A glutamine near the end of a helix sits at the heart of this site on the Aerococcus bacteriocin immunity protein. The starting antibody Fv wraps its CDR-H3 around that residue, while CDR-H2 lies along the helix and VL meets the loop that follows.

Target: MAALKWFAGGQDRRKEAIKLIQEIEGKLGPSQPALKQVLADYLLEFQESGTSAPYILTRLNLDLSKALRADGQVIPDDQEALLKELSALSQIRYGY

Starting design: VH: EVQLVQSGAEVKKPGESLKISCKGSGYTSTNYFIGWVRQMPGKGLEWMGIIIPGYGPKRYSPSFQGQVTISADKSITTAYLQWSSLKASDTAMYYCARGQLGETITLWYWGQGTLVTVSS VL: DIVMTQTPLSSPVTLGQPASISCRSSQSLVDEDGDNLLSWLQQRPGQPPRLLIYKASNRASGVPDRFSGSGAGTDFTLKISRVEAEDVGVYYCMQDLQLPNTFGGGTKVEIK

Folding the sequences together gives this model.
């Protein structure tokens, strides 16, 4: 999962963010309550509006970091890969 | 085929509690949200709130915040709308509707409605 | 909340003739991809709402081609090219851009 995805606009990144959040949620264990809460909150936030994705993605990265620290930073490899994909969505430049 | 089947009509008195249900079937994906919509007799449609089953977060219209509780049990594909104390002004048809996560907030599928009548 | 204004309130029409319903939003319904997030619902007497049109102009599955949607930005139109008896009911526009979904006041289509 090293390659960055290319998106034409913010709606594409919103859809990908929602998909990744759902995949990660399906893999969470009971020791990850802060991560679960952040992902659930952002799932609703991404779903709420068709015009806000770049803004939401920037905030998400900060809140993910905070949640990982709160949960003790022990992350299964398959979750870590998905979290890196999710975090990287904010780094994708328009048109790249 | 996606279907939403709601619990049957209710006749209640003011002050009574009520919980109505919306059971889904025919889902090919677990990636959905459920909204609740009120239609007062002879009136239009009013959005009440939304829930994403299994995730916890929900949102209410300001008009309905504190007036109802929306909940869900994803293991049986069922969403609920609940009043702790009904008022006569709660007399209405209540619809559940389903949309797809990761798409727009379009309400694609609608239940048949649950008529709630509250009278003394 | 996005306010949806729908006209006319009632549209009596002769069987086989066209009907046209207008919907205006208090702000643009264009999303980040340029799509117009406006839906039309049909509610036949005694029945739940049914999705007819999404993204302003796309017919939902099973919707006859006599129903068409058009418009962009803040102004939208639903047309029924030849009204049939089964088209009697109330039609609502619904914006799908942001929560809460909001609805027009409805237009009653009836045979005169």
């Amino acid at each position: 999962m090293a390659a960055l995805k290319w998106f034409a606009g913010g709606q594409d990144r919103r859809k990908e963010a929602i998909k990744l959040i759902q995949e990660i949620e399906g893999k969470l264990g009971p020791s990850q309550p802060a991560l679960k809460q952040v992902l659930a909150d952002y799932l609703l936030e991404f779903q709420e509006s068709g015009t806000s994705a770049p803004y939401i993605l920037t905030r998400l990265n900060l809140d993910l970091s905070k949640a990982l620290r709160a949960d003790g930073q022990v992350i299964p490899d398959d979750q870590e890969a998905l979290l890196k994909e999710l975090s990287a969505l904010s780094q994708i430049r328009y048109g790249y | 085929e996606v279907q939403l089947v709601q619990s049957g009509a209710e006749v209640k008195k003011p002050g009574e509690s009520l919980k109505i249900s919306c059971k889904g079937s025919g889902y090919t994906s677990t990636n959905y949200f459920i909204g609740w919509v009120r239609q007062m007799p002879g009136k239009g449609l009013e959005w009440m709130g939304i829930i994403i089953p299994g995730y916890g977060p929900k949102r209410y219209s300001p008009s309905f915040q504190g007036q109802v509780t929306i909940s869900a049990d994803k293991s049986i594909t069922t969403a609920y709308l609940q009043w702790s104390s009904l008022k006569a002004s709660d007399t209405a048809m209540y619809y559940c509707a389903r949309g797809q996560l990761g798409e727009t907030i379009t309400l694609w599928y609608w239940g048949q409605g649950t008529l709630v009548t509250v009278s003394s | 909340d996005i306010v949806m204004t729908q006209t006319p309130l009632s549209s009596p029409v002769t069987l086989g003739q066209p009907a046209s319903i207008s919907c205006r939003s208090s702000q643009s319904l264009v999303d980040e991809d340029g799509d117009n997030l406006l839906s039309w619902l049909q509610q036949r007497p005694g029945q739940p709402p049914r999705l007819l049109i999404y993204k302003a102009s796309n017919r939902a599955s099973g919707v006859p081609d006599r129903f068409s949607g058009s418009g962009a930005g803040t102004d939208f139109t639903l047309k029924i090219s030849r009204v049939e008896a089964e088209d009697v009911g109330v039609y609502y526009c619904m914006q799908d851009l942001q929560l809460p979904n909001t609805f027009g006041g409805g237009t009653k289509v009836e045979i005169k």

Every structure and change in binding described here is a computed prediction, not a measurement. Numbering is sequential along each chain. Binder residues are marked VH or VL, and unmarked residues belong to the target.

## Variant 1: VH p.Arg59Leu + VL p.Leu97Gln

VH Arg59 forms a salt bridge with Glu48, while VL Leu97 rests against Gly50 and Thr51 and shares a backbone hydrogen bond with Gly50. For this variant, predicted affinity falls far below that of the start. No reliable pose emerges. Removing the charge facing Glu48 is a plausible cause, but the two effects cannot be separated.

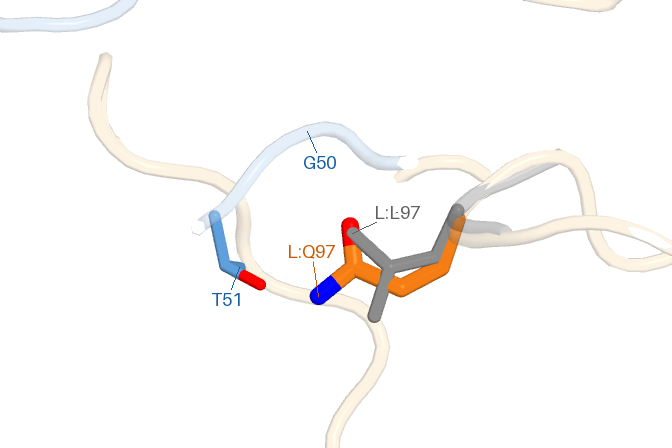
VL p.Leu97Gln overlaid on the earlier pose, with the old side chain gray, the new one orange, and target Gly50 and Thr51 blue. Only one of the repeated predictions is pictured each time, with dashes for its possible hydrogen bonds; the text goes by what most predictions agree on, which may be fewer bonds.

## Variant 2: VH p.Leu101Arg

VH Leu101, in CDR-H3, lies against the central glutamine, Gln47. The variant's modelled grip on the target loosens sharply, and its placement becomes uncertain. A long, charged arginine probably fits poorly where a compact nonpolar side chain sat.

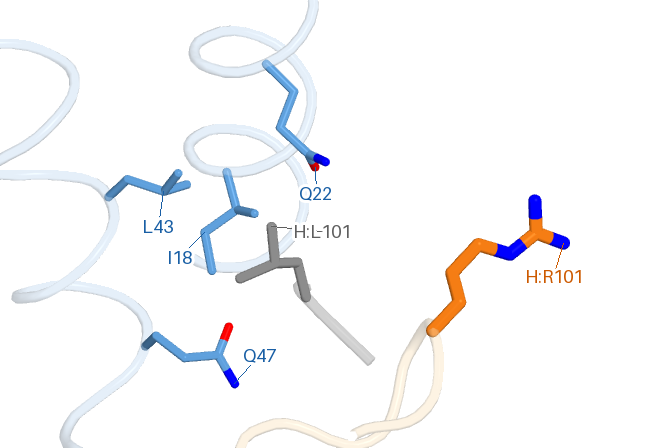
VH p.Leu101Arg overlaid on the earlier pose, with target Ile18, Gln22, Leu43 and Gln47.

## Variant 3: VH p.Ile105Leu

VH Ile105 also leans on Gln47. This variant is predicted to perform better than the start and becomes the best design so far. Leucine keeps the contact, while VL Glu32 loses a hydrogen bond to the Ala53 backbone. The contacts do not explain the gain, though moving the side chain's branch point may ease the fit.

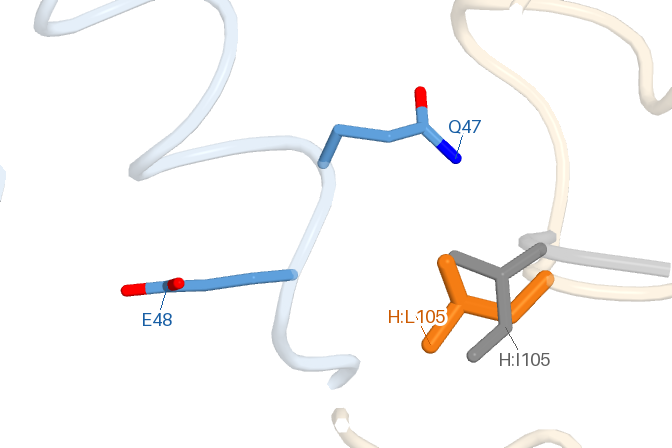
VH p.Ile105Leu beside target Gln47 and Glu48.

## Variant 4: VL p.Asn101Gln

VL Asn101, in CDR-L3, has no lasting contact with the target. With glutamine in place, computed binding stays about level, and the substitution is not kept. Glutamine makes no lasting contact either. Elsewhere, new packing of VH Ile50 on Leu44 and VH Tyr55 on Ala40 may offset a lost salt bridge between VH Glu103 and Lys15.

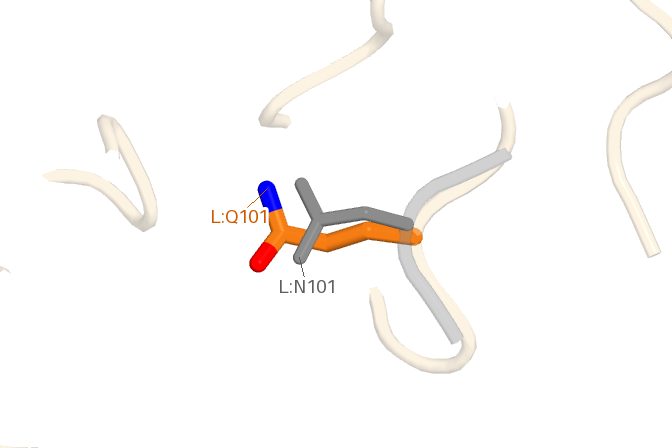
VL p.Asn101Gln, with no target residue near enough to draw.

## Variant 5: VH p.Asn31Tyr + VL p.Leu99Arg

VH Asn31 hydrogen-bonds to Gln22, and VL Leu99 holds Glu48 through packing and a backbone hydrogen bond. With the best design so far as the baseline, the pair greatly lowers predicted affinity. There is no dependable pose to interpret. Either larger side chain might crowd the interface, however attractive an arginine near Glu48 looks.

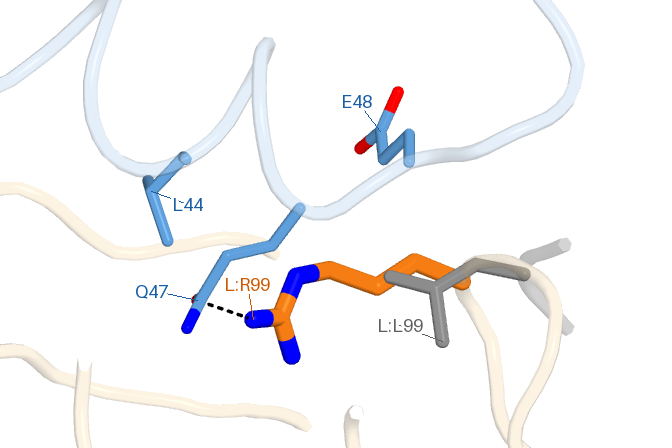
VL p.Leu99Arg with target Leu44, Gln47 and Glu48.

## Variant 6: VH p.Arg59Tyr + VH p.Gly102Gln

VH Arg59 now touches Leu44 as well as pairing with Glu48, and the backbone of VH Gly102 hydrogen-bonds to Gln47. This variant is expected to lose much of its affinity, and its pose is unresolved. Tyrosine cannot form the salt bridge, and glutamine may strain a turn suited to glycine. Either could be responsible.

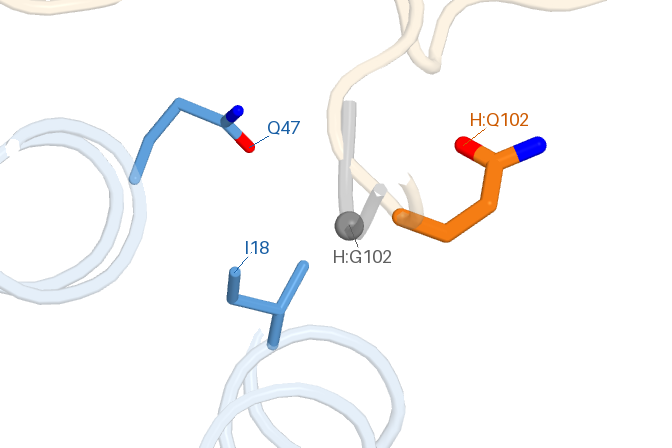
VH p.Gly102Gln overlaid on the earlier pose, with target Ile18 and Gln47.

## Variant 7: VH p.Arg59Tyr

Here the arginine facing Leu44 and Glu48 is replaced alone. Predicted affinity falls steeply relative to the best design so far, again without a reliable pose. This substitution is thus sufficient for a large loss, leaving the effect of VH p.Gly102Gln unknown. Leucine and tyrosine both offer packing without charge, which suggests that the positive charge matters.

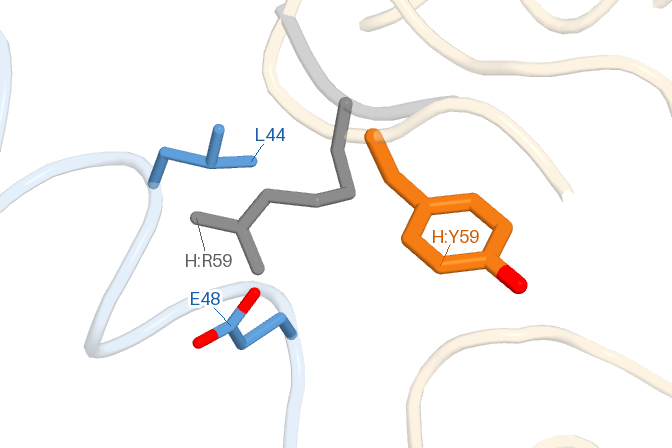
VH p.Arg59Tyr overlaid on the earlier pose, with target Leu44 and Glu48.

## Variant 8: VH p.Glu103Lys + VL p.Asp33Gly

VH Glu103 pairs with Lys15 and bonds through its backbone to Arg14 and Gln47. VL Asp33 touches Gln11, near the like-charged Asp12. The variant's predicted grip loosens. Lysine keeps the backbone bonds but puts a positive charge beside Lys15, glycine gives up the Gln11 contact, and VL Asp31 now sits near Asp12. Repulsion and lost packing may both contribute.

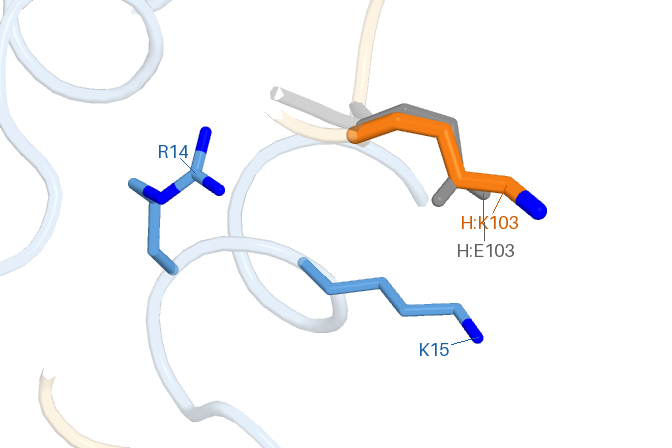
VH p.Glu103Lys with target Arg14 and Lys15.

## Variant 9: VH p.Lys58Trp

VH Lys58, in CDR-H2, only grazes Leu44. The variant is predicted to perform far worse than the best design so far and cannot be placed with confidence. So slight a contact does not explain the loss, but tryptophan may disturb the neighboring VH Pro57 and VH Arg59.

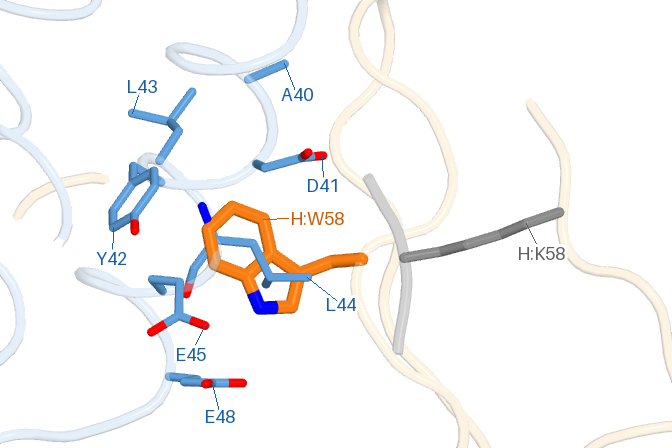
VH p.Lys58Trp overlaid on the earlier pose, with target residues including Asp41, Leu44, Glu45 and Glu48.

## Variant 10: VH p.Gly54Ala + VL p.Ala60Asp

Neither VH Gly54, in CDR-H2, nor VL Ala60, in CDR-L2, stays in contact with the target. With both substitutions in place, predicted binding rises, and both are carried forward. The new residues also lack stable contacts, so any benefit seems indirect. Alanine might stiffen its loop, or aspartate might shift the charge balance, but neither is tested alone.

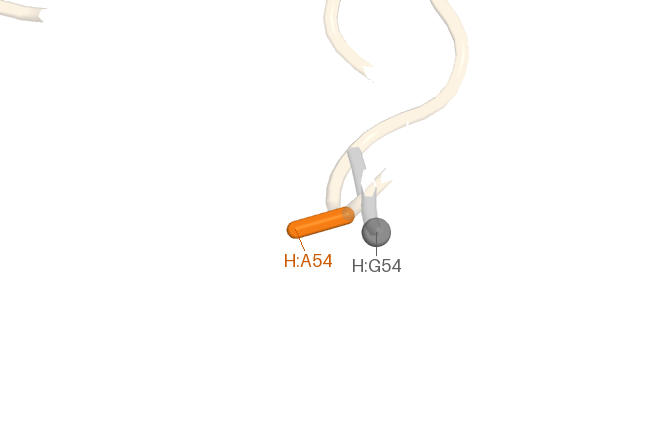
VH p.Gly54Ala, with no target residue within drawing range.

## Variant 11: VH p.Pro57Asp + VL p.Glu32Tyr

VH Pro57 sits on Ala40 and Leu44. VL Glu32 nestles among Gly10, Gln11, Gly50 and Thr51, bonding to the Gln11 backbone. Against the best design so far, the pair sharply lowers computed affinity and leaves no trustworthy pose. Charge on a nonpolar patch and a bulky ring in a polar niche are both plausible costs.

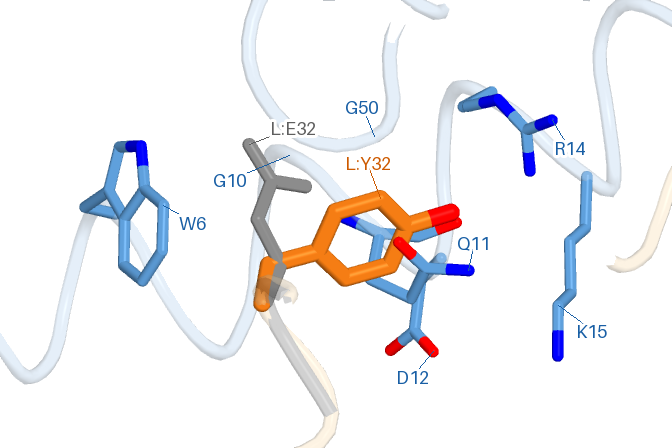
VL p.Glu32Tyr overlaid on the earlier pose, with target residues including Gly10, Gln11, Arg14 and Gly50.

## Variant 12: VH p.Pro57Leu

Only the proline over Ala40 and Leu44 changes here. The variant is expected to lose a great deal of affinity. Leucine keeps those contacts and adds Leu43, but VH Ile52 leaves Leu43, VH Thr104 loses its backbone bond to Gln47, and VL Glu32 leaves Gly10. Like charges on VL also approach Asp12 and Lys15. Proline's compact, rigid ring probably helps seat the whole Fv.

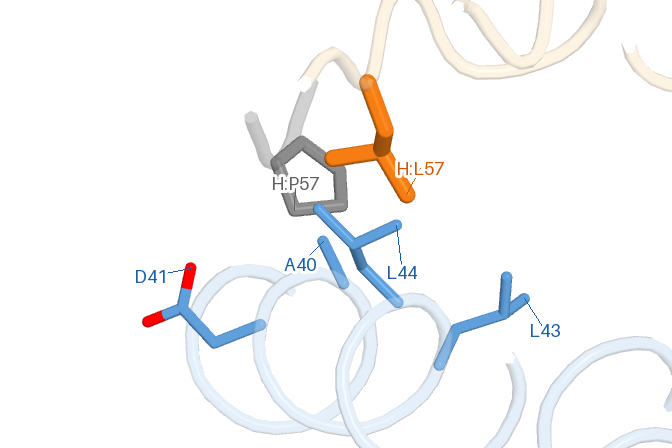
VH p.Pro57Leu with target Ala40, Asp41, Leu43 and Leu44.

## Variant 13: VL p.Gln98Arg

VL Gln98, in CDR-L3, rests against Ser49. For this variant, predicted affinity rises, making it the best design so far. Arginine lies along Gly50 and hydrogen-bonds to its backbone and to Thr51. VL Glu32 gains a salt bridge with Arg14 and VL Asp33 bonds to the Gly10 backbone, although VH Glu103 loses its backbone bonds and VH Leu101 leaves Leu43. Arginine's reach and hydrogen-bond donors likely suit this polar loop.

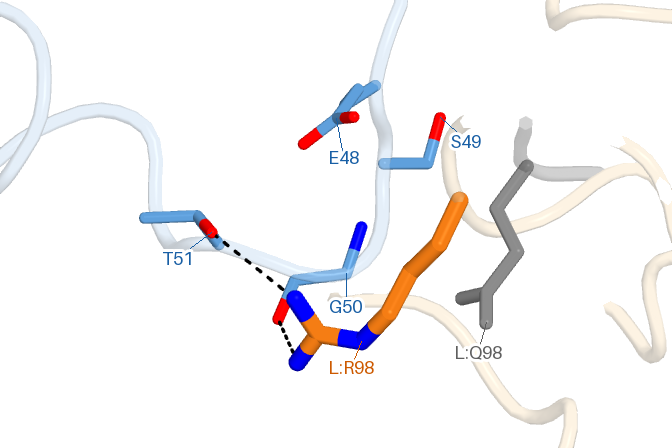
VL p.Gln98Arg with target Glu48, Ser49, Gly50 and Thr51.

## Variant 14: VL p.Leu37Tyr

VL Leu37, in CDR-L1, just brushes Ser49. The modelled grip neither tightens nor loosens appreciably, so leucine stays. Tyrosine packs against Ser49 and hydrogen-bonds to Gln11, with further packing gained nearby. The new contacts may merely repay the cost of displacing water from polar groups.

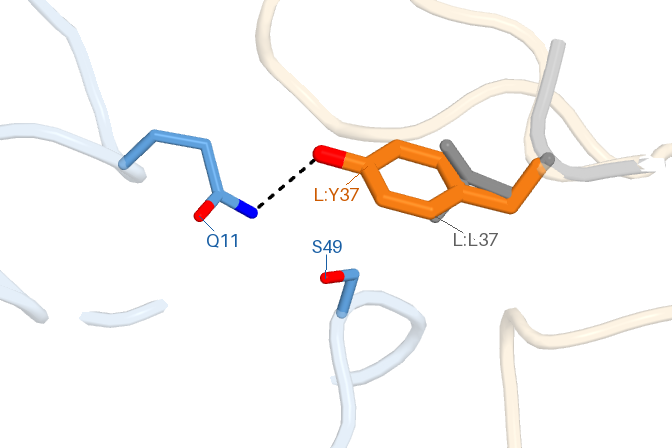
VL p.Leu37Tyr with target Gln11 and Ser49.

## Variant 15: VH p.Leu105Phe + VL p.Glu32Asp

VH Leu105 touches Gln47. VL Glu32 pairs with Arg14, contacts Gly10 and Ser52, and bonds to the Ala53 backbone. The variant is predicted to perform far worse than the best design so far. Phenylalanine reaches Gln47 and Glu48, but the shorter aspartate keeps only the salt bridge, and VL loses hydrogen bonds to the Gly10 and Gly50 backbones. Lost reach, added bulk or both may unseat VL.

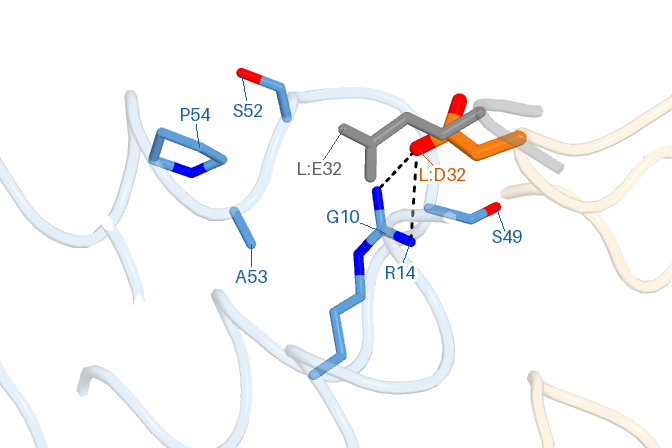
VL p.Glu32Asp with target residues including Gly10, Arg14, Ser52 and Ala53.

## Variant 16: VH p.Ile50Phe + VH p.Tyr55Trp

VH Ile50 touches Leu44, while VH Tyr55 hydrogen-bonds to Gln22 and lies against Glu25 and Leu43. With both substitutions in place, computed binding falls sharply. Phenylalanine still meets Leu44, and tryptophan spreads onto Ile21, Lys36, Leu39 and Ala40 but loses Gln22. VH Arg59 also loses a salt bridge with Glu45, and VL Leu99 its backbone bond to Glu48. The wider packing apparently cannot replace these polar contacts.

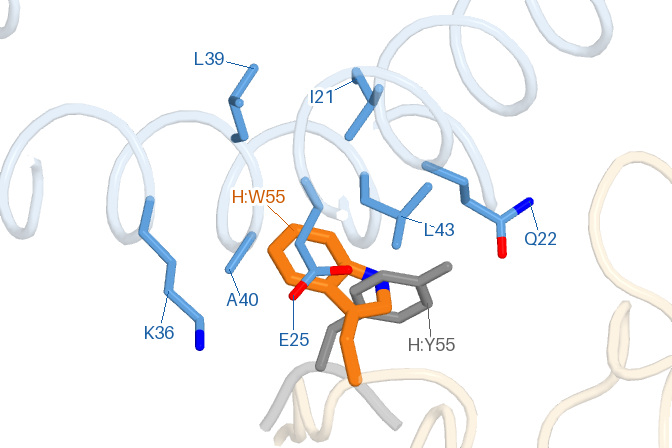
VH p.Tyr55Trp with target residues including Ile21, Gln22, Glu25 and Leu43.

## Variant 17: VL p.Arg98Lys

VL Arg98 hydrogen-bonds to Thr51 and the Gly50 backbone. The lysine variant is expected to lose affinity. Lysine keeps the charge but only skims Glu48, Ser49 and Thr51, suggesting that arginine's advantage lies in its hydrogen-bonding guanidinium group.

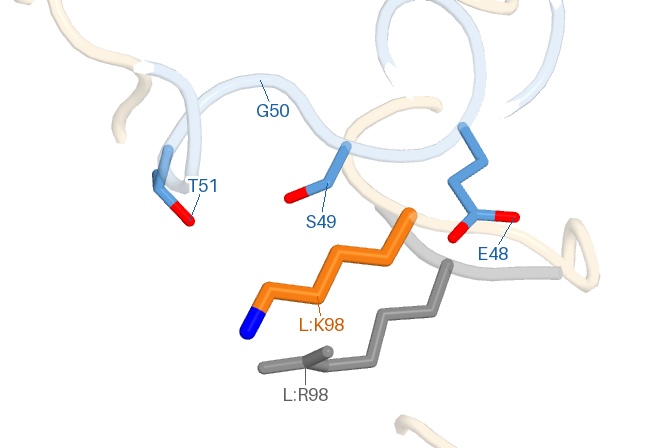
VL p.Arg98Lys with target Glu48, Ser49, Gly50 and Thr51.

## The best design and what the predictions favor

Variant 13 is the best overall, carrying VH p.Gly54Ala + VH p.Ile105Leu + VL p.Ala60Asp + VL p.Gln98Arg. It is predicted to bind far better than the start, with a confidently modelled interface.

Final design: VH: EVQLVQSGAEVKKPGESLKISCKGSGYTSTNYFIGWVRQMPGKGLEWMGIIIPAYGPKRYSPSFQGQVTISADKSITTAYLQWSSLKASDTAMYYCARGQLGETLTLWYWGQGTLVTVSS VL: DIVMTQTPLSSPVTLGQPASISCRSSQSLVDEDGDNLLSWLQQRPGQPPRLLIYKASNRDSGVPDRFSGSGAGTDFTLKISRVEAEDVGVYYCMQDLRLPNTFGGGTKVEIK

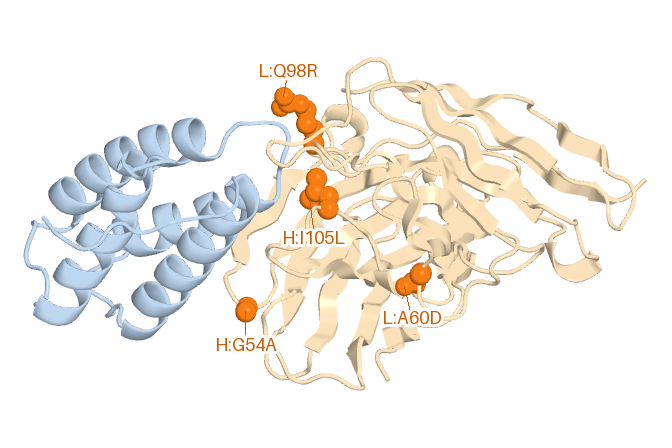
The final complex, with the target pale blue, the binder pale orange, and side chains that differ from the start as orange spheres.

Around Gln47, the predictions favor leucines at VH 101 and 105, with a backbone hydrogen bond from VH Gly102. Along the same helix, they favor compact proline at VH 57 over Ala40 and Leu44, and positively charged arginine at VH 59 facing Glu45 and Glu48. At Gly50 and Thr51, they prefer arginine at VL 98 to glutamine or lysine.

Less certainly, because these positions change only in pairs, they favor glutamates at VL 32 and VH 103 opposite Arg14 and Lys15, VH Asn31 and VH Tyr55 as hydrogen-bond partners for Gln22, and leucines at VL 97 and 99 along the target loop. VH Ala54 and VL Asp60 are favored together without stable contacts.

The predictions argue against added bulk in CDR-H2, arginine at VH 101 and loss of the charge at VH 59. Neither extra contacts nor a conserved charge guarantees that predicted affinity will hold.